The target is an acyl carrier protein from Streptomyces.

Target sequence: MTQSLFDQVADELVKAFQVDREDITPDSTLEELGLDSLALMELTVRFEDQTGLELPDTEDARLGTRSTLADITAVLGTVLPSGASGSPIFPHQTQPEGTS

Starting antibody, numbered sequentially along each chain: VH: EVQLQQSGPELVKPGASVKMSCKASGYTFTHHLMHWNKQSHGKSLEWIGYIVPRNGNAGYNHKFKGKATLTVDKSSSTAYMDVRTLTSEDSAVYYCGREHAPVLGYWGQGTTLTVSS VL: DVLMTQTPLSLPVSLGDQASISCRSSQTLLYLFGKSLLEWYLQKPGQSPKLLIYKASNRASGVPDRFSGSGSGTDFTLKISRVEAEDLGVYYCFQGLDYPLTFGGGTKLEIK

Each effect reported here rests on a model's assessment of the interface, so structures and outcomes alike are computed, not measured.

## Variant 1: heavy 33 and light 33

What does heavy L33F/light F33P do to the starting design, our first incumbent?

Result: A large predicted loss. In the incumbent, heavy L33 rests against target E31 and E32, while light F33 covers target A74 and V75 and shares a backbone hydrogen bond with D60. The variant cannot be placed reliably. Phenylalanine adds bulk and proline lacks a backbone NH, so either could be responsible.

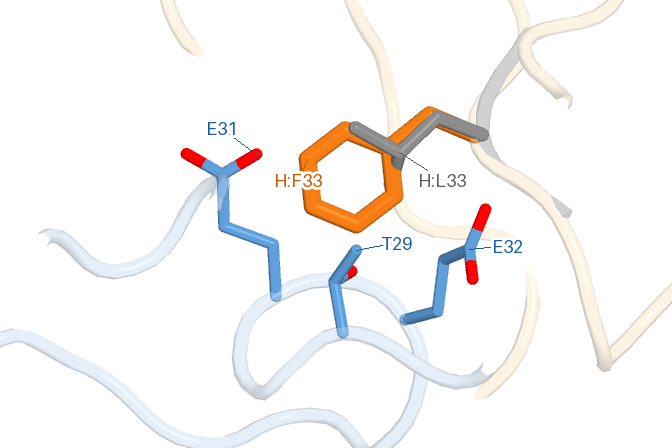
Heavy L33F laid onto the earlier pose near target T29, E31 and E32, with the old side chain gray, the new one orange and target residues blue. These views use one predicted model apiece and draw its polar contacts as dashes; the text goes by what most predictions agree on, which may be fewer bonds.

## Variant 2: heavy 52 and light 96

How does heavy V52N/light G96D fare?

Result: Predicted binding is improved, and this becomes the incumbent. In CDR-H2, valine only grazes the target, whereas asparagine's amide hydrogen-bonds to the backbone of target E31. Nearby, heavy Y50 and R54 gain bonds to target E31 and the E32 backbone, respectively. Light D96 keeps glycine's backbone bond to target R66. The richer polar network may explain the gain, though neither change is tested alone.

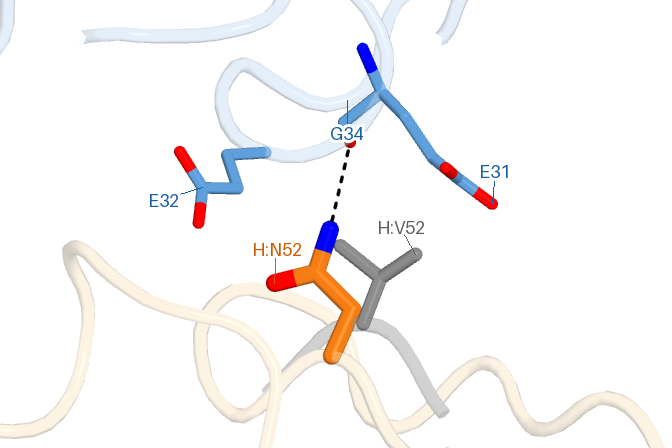
Heavy V52N beside target E31, E32 and G34.

## Variant 3: heavy 31 and 50

What follows from heavy H31D/Y50N?

Result: Predicted binding is sharply reduced. Heavy H31 hydrogen-bonds to target D23, and aspartate replaces that bond with two negative charges close together. The shorter asparagine loses heavy Y50's bond to target E31. Both changes plausibly weaken the hold on this acidic surface.

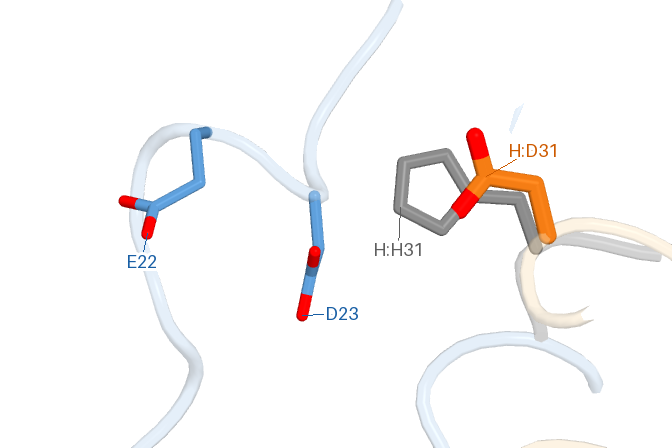
Heavy H31D near target E22 and D23.

## Variant 4: heavy 33 and light 33

What happens with heavy L33D/light F33I?

Result: The predicted loss is large, and no dependable pose emerges. Aspartate would bring a negative charge to where heavy L33 meets target E31 and E32. Isoleucine stays hydrophobic but may not span target A74, V75 and T78 as the light F33 ring does.

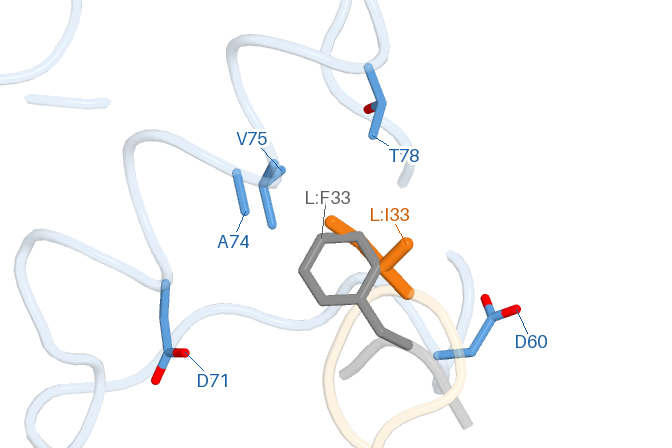
Light F33I with target D60, D71, A74, V75 and T78.

## Variant 5: heavy 33

What does heavy L33Y do by itself?

Result: Predicted binding falls steeply. Leucine in this CDR-H1 position lies against target E31 and E32, with a backbone hydrogen bond to E32. Tyrosine leaves the model without a trustworthy pose, suggesting that the site needs leucine's particular size and shape.

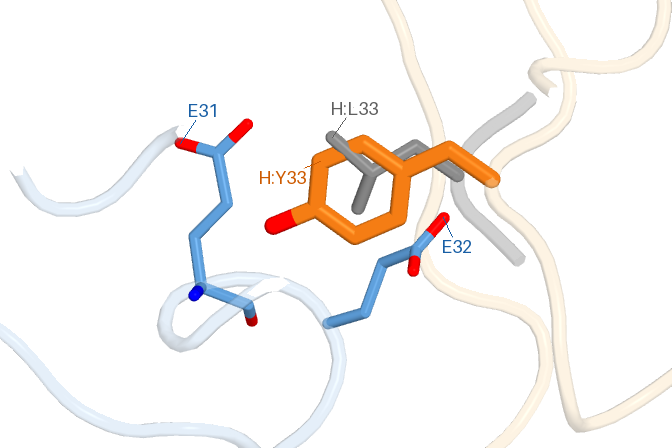
Heavy L33Y beside target E31 and E32.

## Variant 6: light 32 and 99

How does light L32Y/Y99W compare?

Result: A large predicted loss. Tyrosine at light 32 gains a bond to the backbone of target R62 but gives up leucine's contact with D71. Tryptophan still leans on target R66, yet loses light Y99's hydrogen bonds to E31 and R66. The missing hydroxyl is a plausible cause, though the pair cannot be separated.

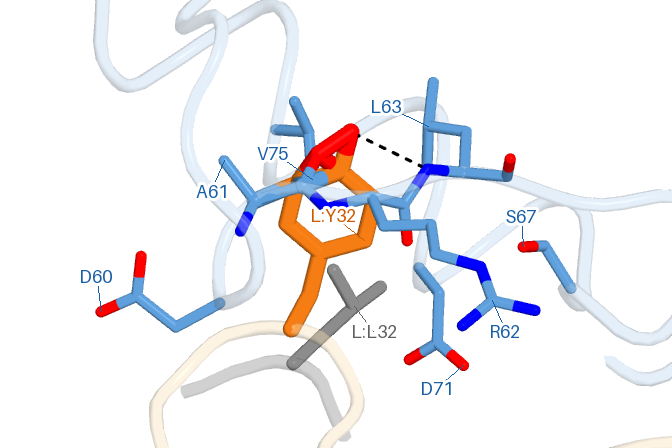
Light L32Y among target D60, A61, R62, L63, S67, D71 and V75.

## Variant 7: heavy 99

What is the effect of heavy E99N?

Result: Predicted binding is essentially unchanged, and the incumbent stays. This CDR-H3 glutamate forms a salt bridge with target R66 but sits close to the like-charged E32. Asparagine removes both interactions. Light D96 takes up a salt bridge with R66, while heavy Y50 and P102 lose target contacts, so gains and losses may cancel.

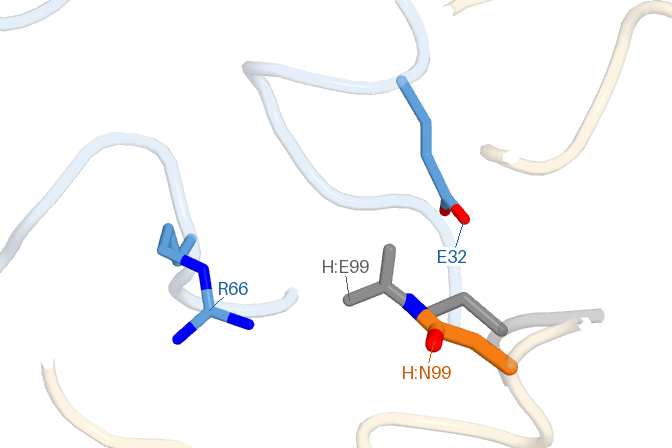
Heavy E99N with target E32 and R66.

## Variant 8: light 33

What comes of light F33N alone?

Result: Predicted binding is greatly reduced, with no reliable placement. In CDR-L1, phenylalanine covers the largely nonpolar helix face of target A74, V75 and T78. A small polar amide probably cannot supply that hydrophobic cover.

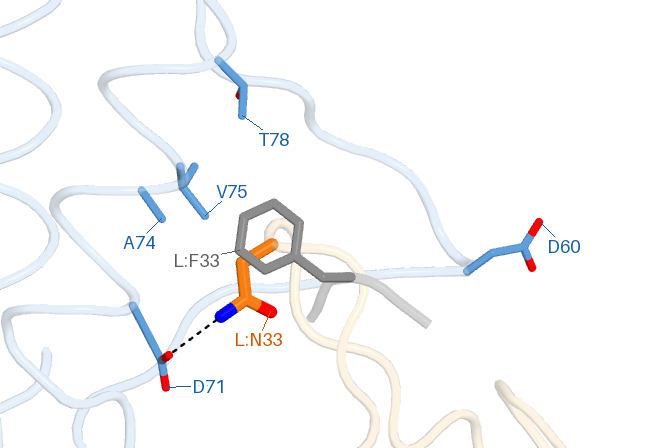
Light F33N near target D60, D71, A74, V75 and T78.

## Variant 9: heavy 52 and 55

Where does heavy N52T/N55H land?

Result: A predicted loss. Threonine gives up heavy N52's bond to the target E31 backbone, and histidine, like the asparagine before it, only brushes the target around G34. Light F33 also loses its backbone bond to target D60. The pattern fits a useful role for the N52 amide without isolating it.

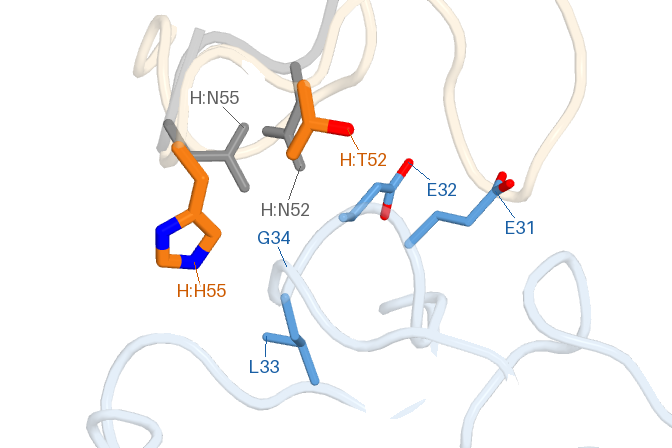
Heavy N52T/N55H beside target E31, E32, L33 and G34.

## Variant 10: heavy 33 and light 31

What does heavy L33N/light Y31K bring?

Result: Predicted binding drops a long way, and the pose becomes uncertain. Light Y31 hydrogen-bonds to target S67 and D71 and rests against D71. Lysine suits D71's charge but lacks the rigid ring and hydroxyl. Heavy L33's nonpolar side chain goes too, so the cause is ambiguous.

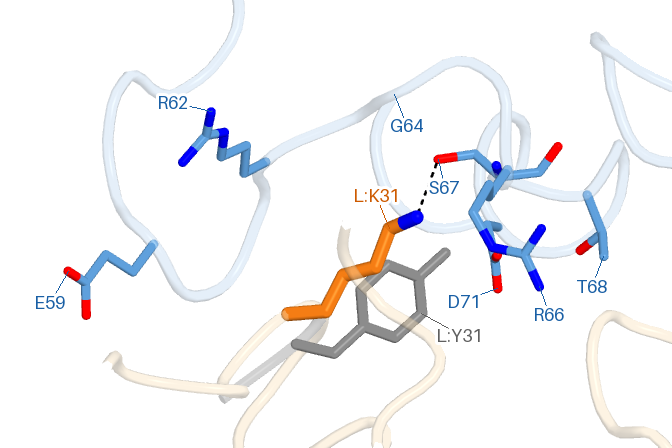
Light Y31K near target R62, R66, S67, T68 and D71.

## Variant 11: heavy 33 and light 99

How does the model treat heavy L33N/light Y99W?

Result: A heavy predicted loss, with no credible pose. In the incumbent, heavy L33 and light Y99 both lie against target E31, so replacing them together may undermine that contact from both chains.

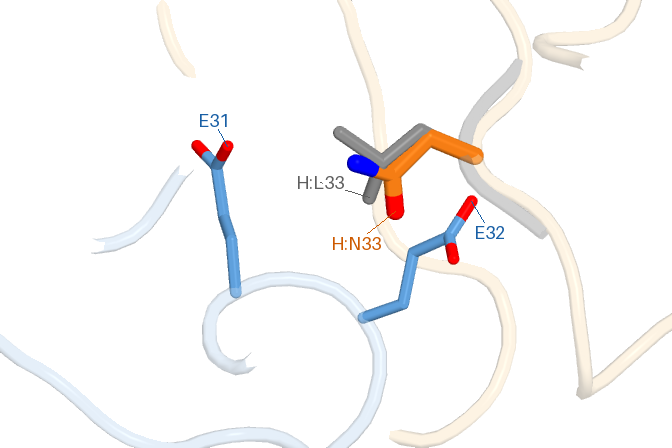
Heavy L33N laid onto the earlier pose beside target E31 and E32.

## Variant 12: light 99 and 101

What happens in CDR-L3 with light Y99H/L101E?

Result: Predicted binding is much reduced, and the complex cannot be modelled with confidence. Histidine may be too short to bridge target E31 and R66 as tyrosine does. Light L101 only skims R66, and although glutamate could pair with it in principle, the combination shows no benefit.

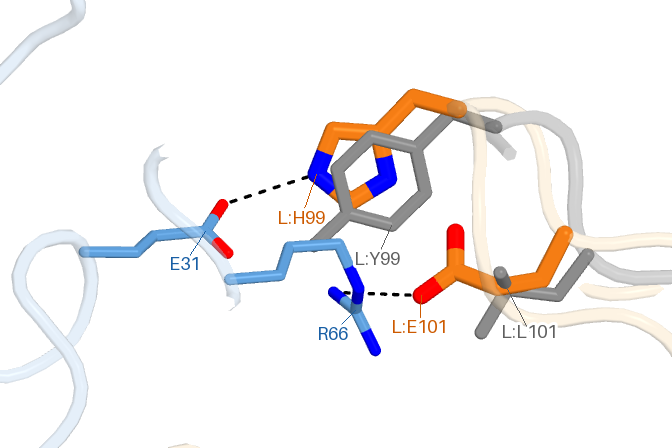
Light Y99H/L101E with target E31 and R66.

## Variant 13: light 97

What does light L97E do?

Result: The predicted loss is large. Both leucine and glutamate make only glancing contact with target R66, so direct contacts do not explain it. The effect may be indirect: heavy Y50 loses its bond to target E31, light Y31 loses its bond to target S67, and heavy E99 now lies near the like-charged target E31.

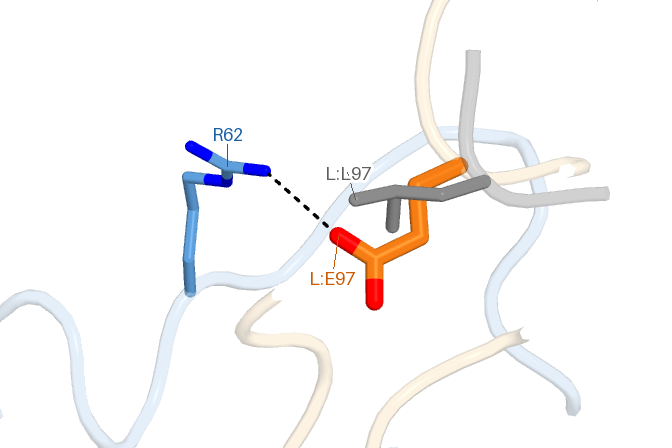
Light L97E near target R62.

## Variant 14: light 31 and 99

How does light Y31Q/Y99R perform?

Result: Predicted binding is strongly reduced, and no convincing pose remains. Light Y31 links target S67 and D71, and light Y99 links target E31 and R66. Flexible replacements may hold these bridges poorly, and arginine could also repel R66.

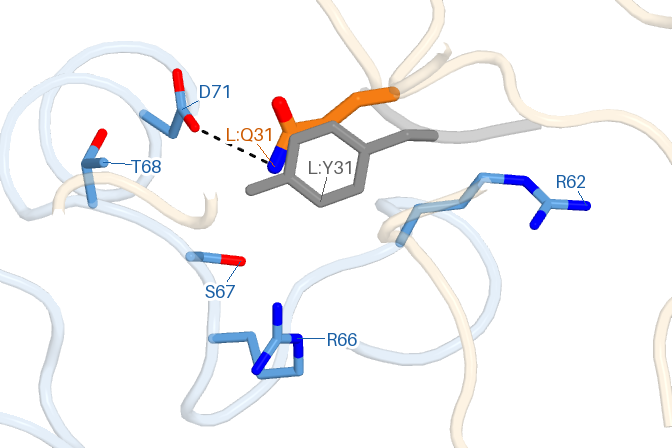
Light Y31Q among target R62, R66, S67, T68 and D71.

## Variant 15: heavy 31 and 33

What about heavy H31N/L33Y?

Result: A large predicted loss, without a reliable pose. Asparagine might in principle keep heavy H31's bond to target D23, but L33Y alone already causes a large loss, so little can be learned about H31N.

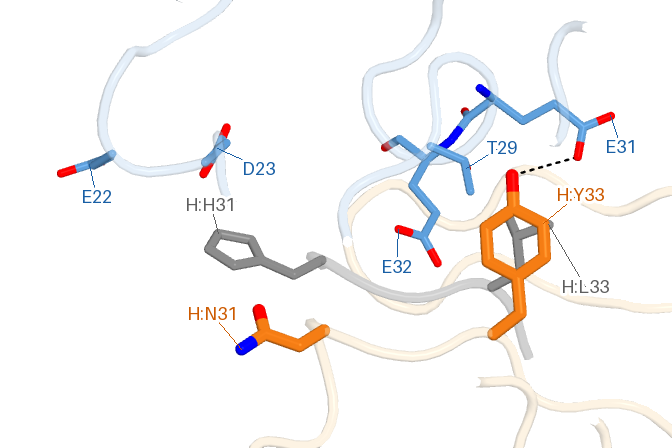
Heavy H31N/L33Y with target E22, D23, T29, E31 and E32.

## Variant 16: heavy 99 and light 32

What does heavy E99Q/light L32V yield?

Result: A predicted gain, and both changes join the incumbent. Glutamine keeps glutamate's reach without its charge, hydrogen-bonding to both target E32 and R66. The shorter asparagine of variant 7 makes neither bond. Valine retains leucine's contacts with target A61, R62, D71 and V75. Relieving repulsion while keeping reach is an attractive explanation, but valine may contribute too.

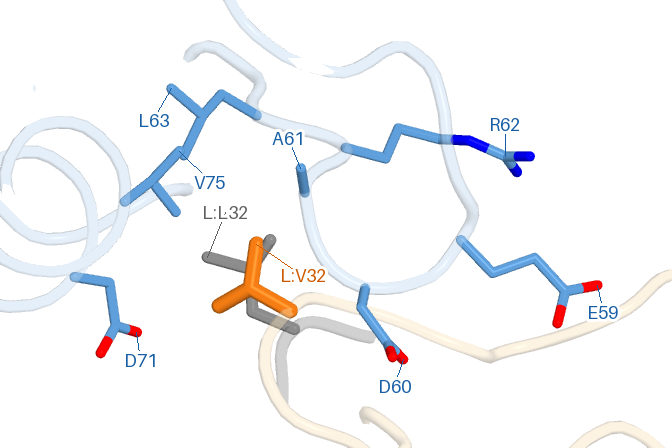
Light L32V near target A61, R62, L63, D71 and V75.

## Variant 17: heavy 102

What is the outcome of heavy P102R in CDR-H3?

Result: Predicted binding is improved, giving a new incumbent. Arginine lies against target R66 as proline does, but loses the backbone hydrogen bond and brings like charges together. Heavy Q99 also loses its bond to R66, while heavy H31 gains packing with target D23 and light Y31 with target R62. The local contacts do not explain the gain, though added positive charge may suit this acidic target overall.

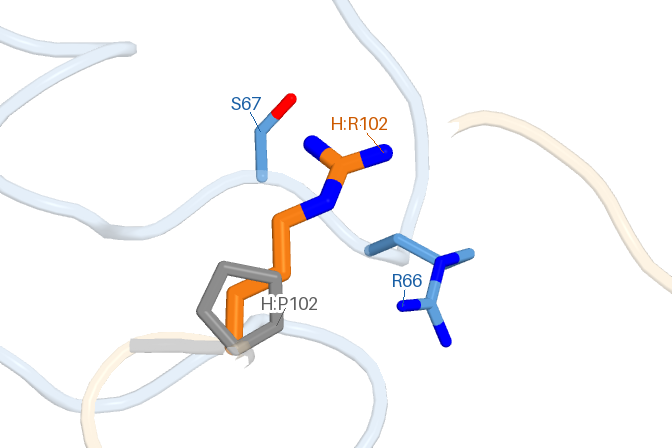
Heavy P102R near target R66 and S67, with the old binder laid onto the new pose.

## Variant 18: heavy 33 and light 28

What results from heavy L33P/light T28L?

Result: Predicted binding is far lower. Proline still touches target E32 but loses leucine's backbone bond to it and the packing against target E31. Heavy H100's bond to target D27 also disappears. Light 28 goes from no steady contact to grazing target R62, making proline the likelier cause.

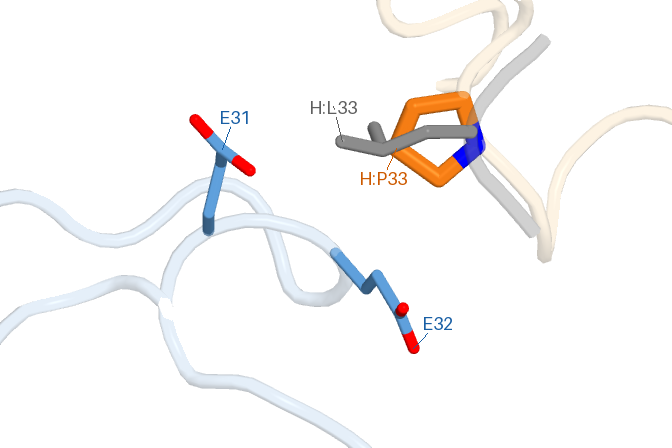
Heavy L33P beside target E31 and E32.

## What this target wants

The best design is variant 17, carrying heavy V52N/E99Q/P102R and light L32V/G96D. Its predicted binding is far better than at the start, and its interface is modelled with confidence.

Final sequences: VH: EVQLQQSGPELVKPGASVKMSCKASGYTFTHHLMHWNKQSHGKSLEWIGYINPRNGNAGYNHKFKGKATLTVDKSSSTAYMDVRTLTSEDSAVYYCGRQHARVLGYWGQGTTLTVSS VL: DVLMTQTPLSLPVSLGDQASISCRSSQTLLYVFGKSLLEWYLQKPGQSPKLLIYKASNRASGVPDRFSGSGSGTDFTLKISRVEAEDLGVYYCFQDLDYPLTFGGGTKLEIK

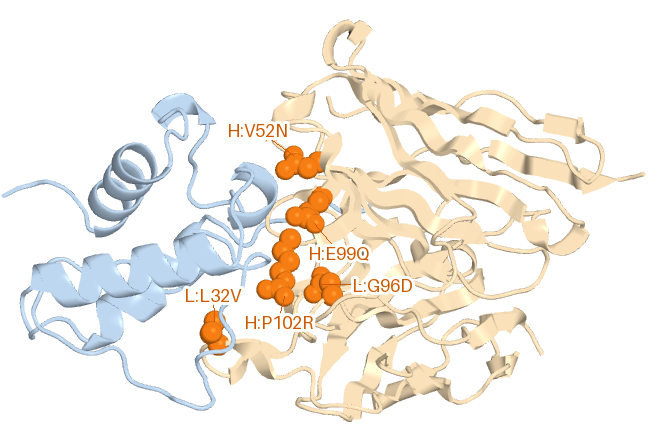
The final complex, with the target pale blue, the binder pale orange and side chains that differ from the start as orange spheres.

Along the target's acidic stretch, the predictions favor hydrogen-bond donors: heavy H31 and R54 at target D23, heavy H100 at D27, heavy Y50 and N52 at E31, and the long, neutral heavy Q99 at E32. They also favor leucine at heavy 33, against target E31 and E32. Every variant replacing it loses heavily, although only tyrosine is tested alone.

On the light chain, they favor a hydrophobic ring at 33 over target A74, V75 and T78, and a compact aliphatic residue at 32. Tyrosines at light 31 and 99 bridge target S67 to D71 and E31 to R66, though the evidence for keeping them comes from paired changes. Beside target R66, arginine is preferred to proline at heavy 102, for reasons that remain unclear.

The predictions argue against placing acids next to the target's own, making light 33 small and polar, or trading the bridging tyrosines away. They also disfavor glutamate at light 97, where a residue with little target contact still matters.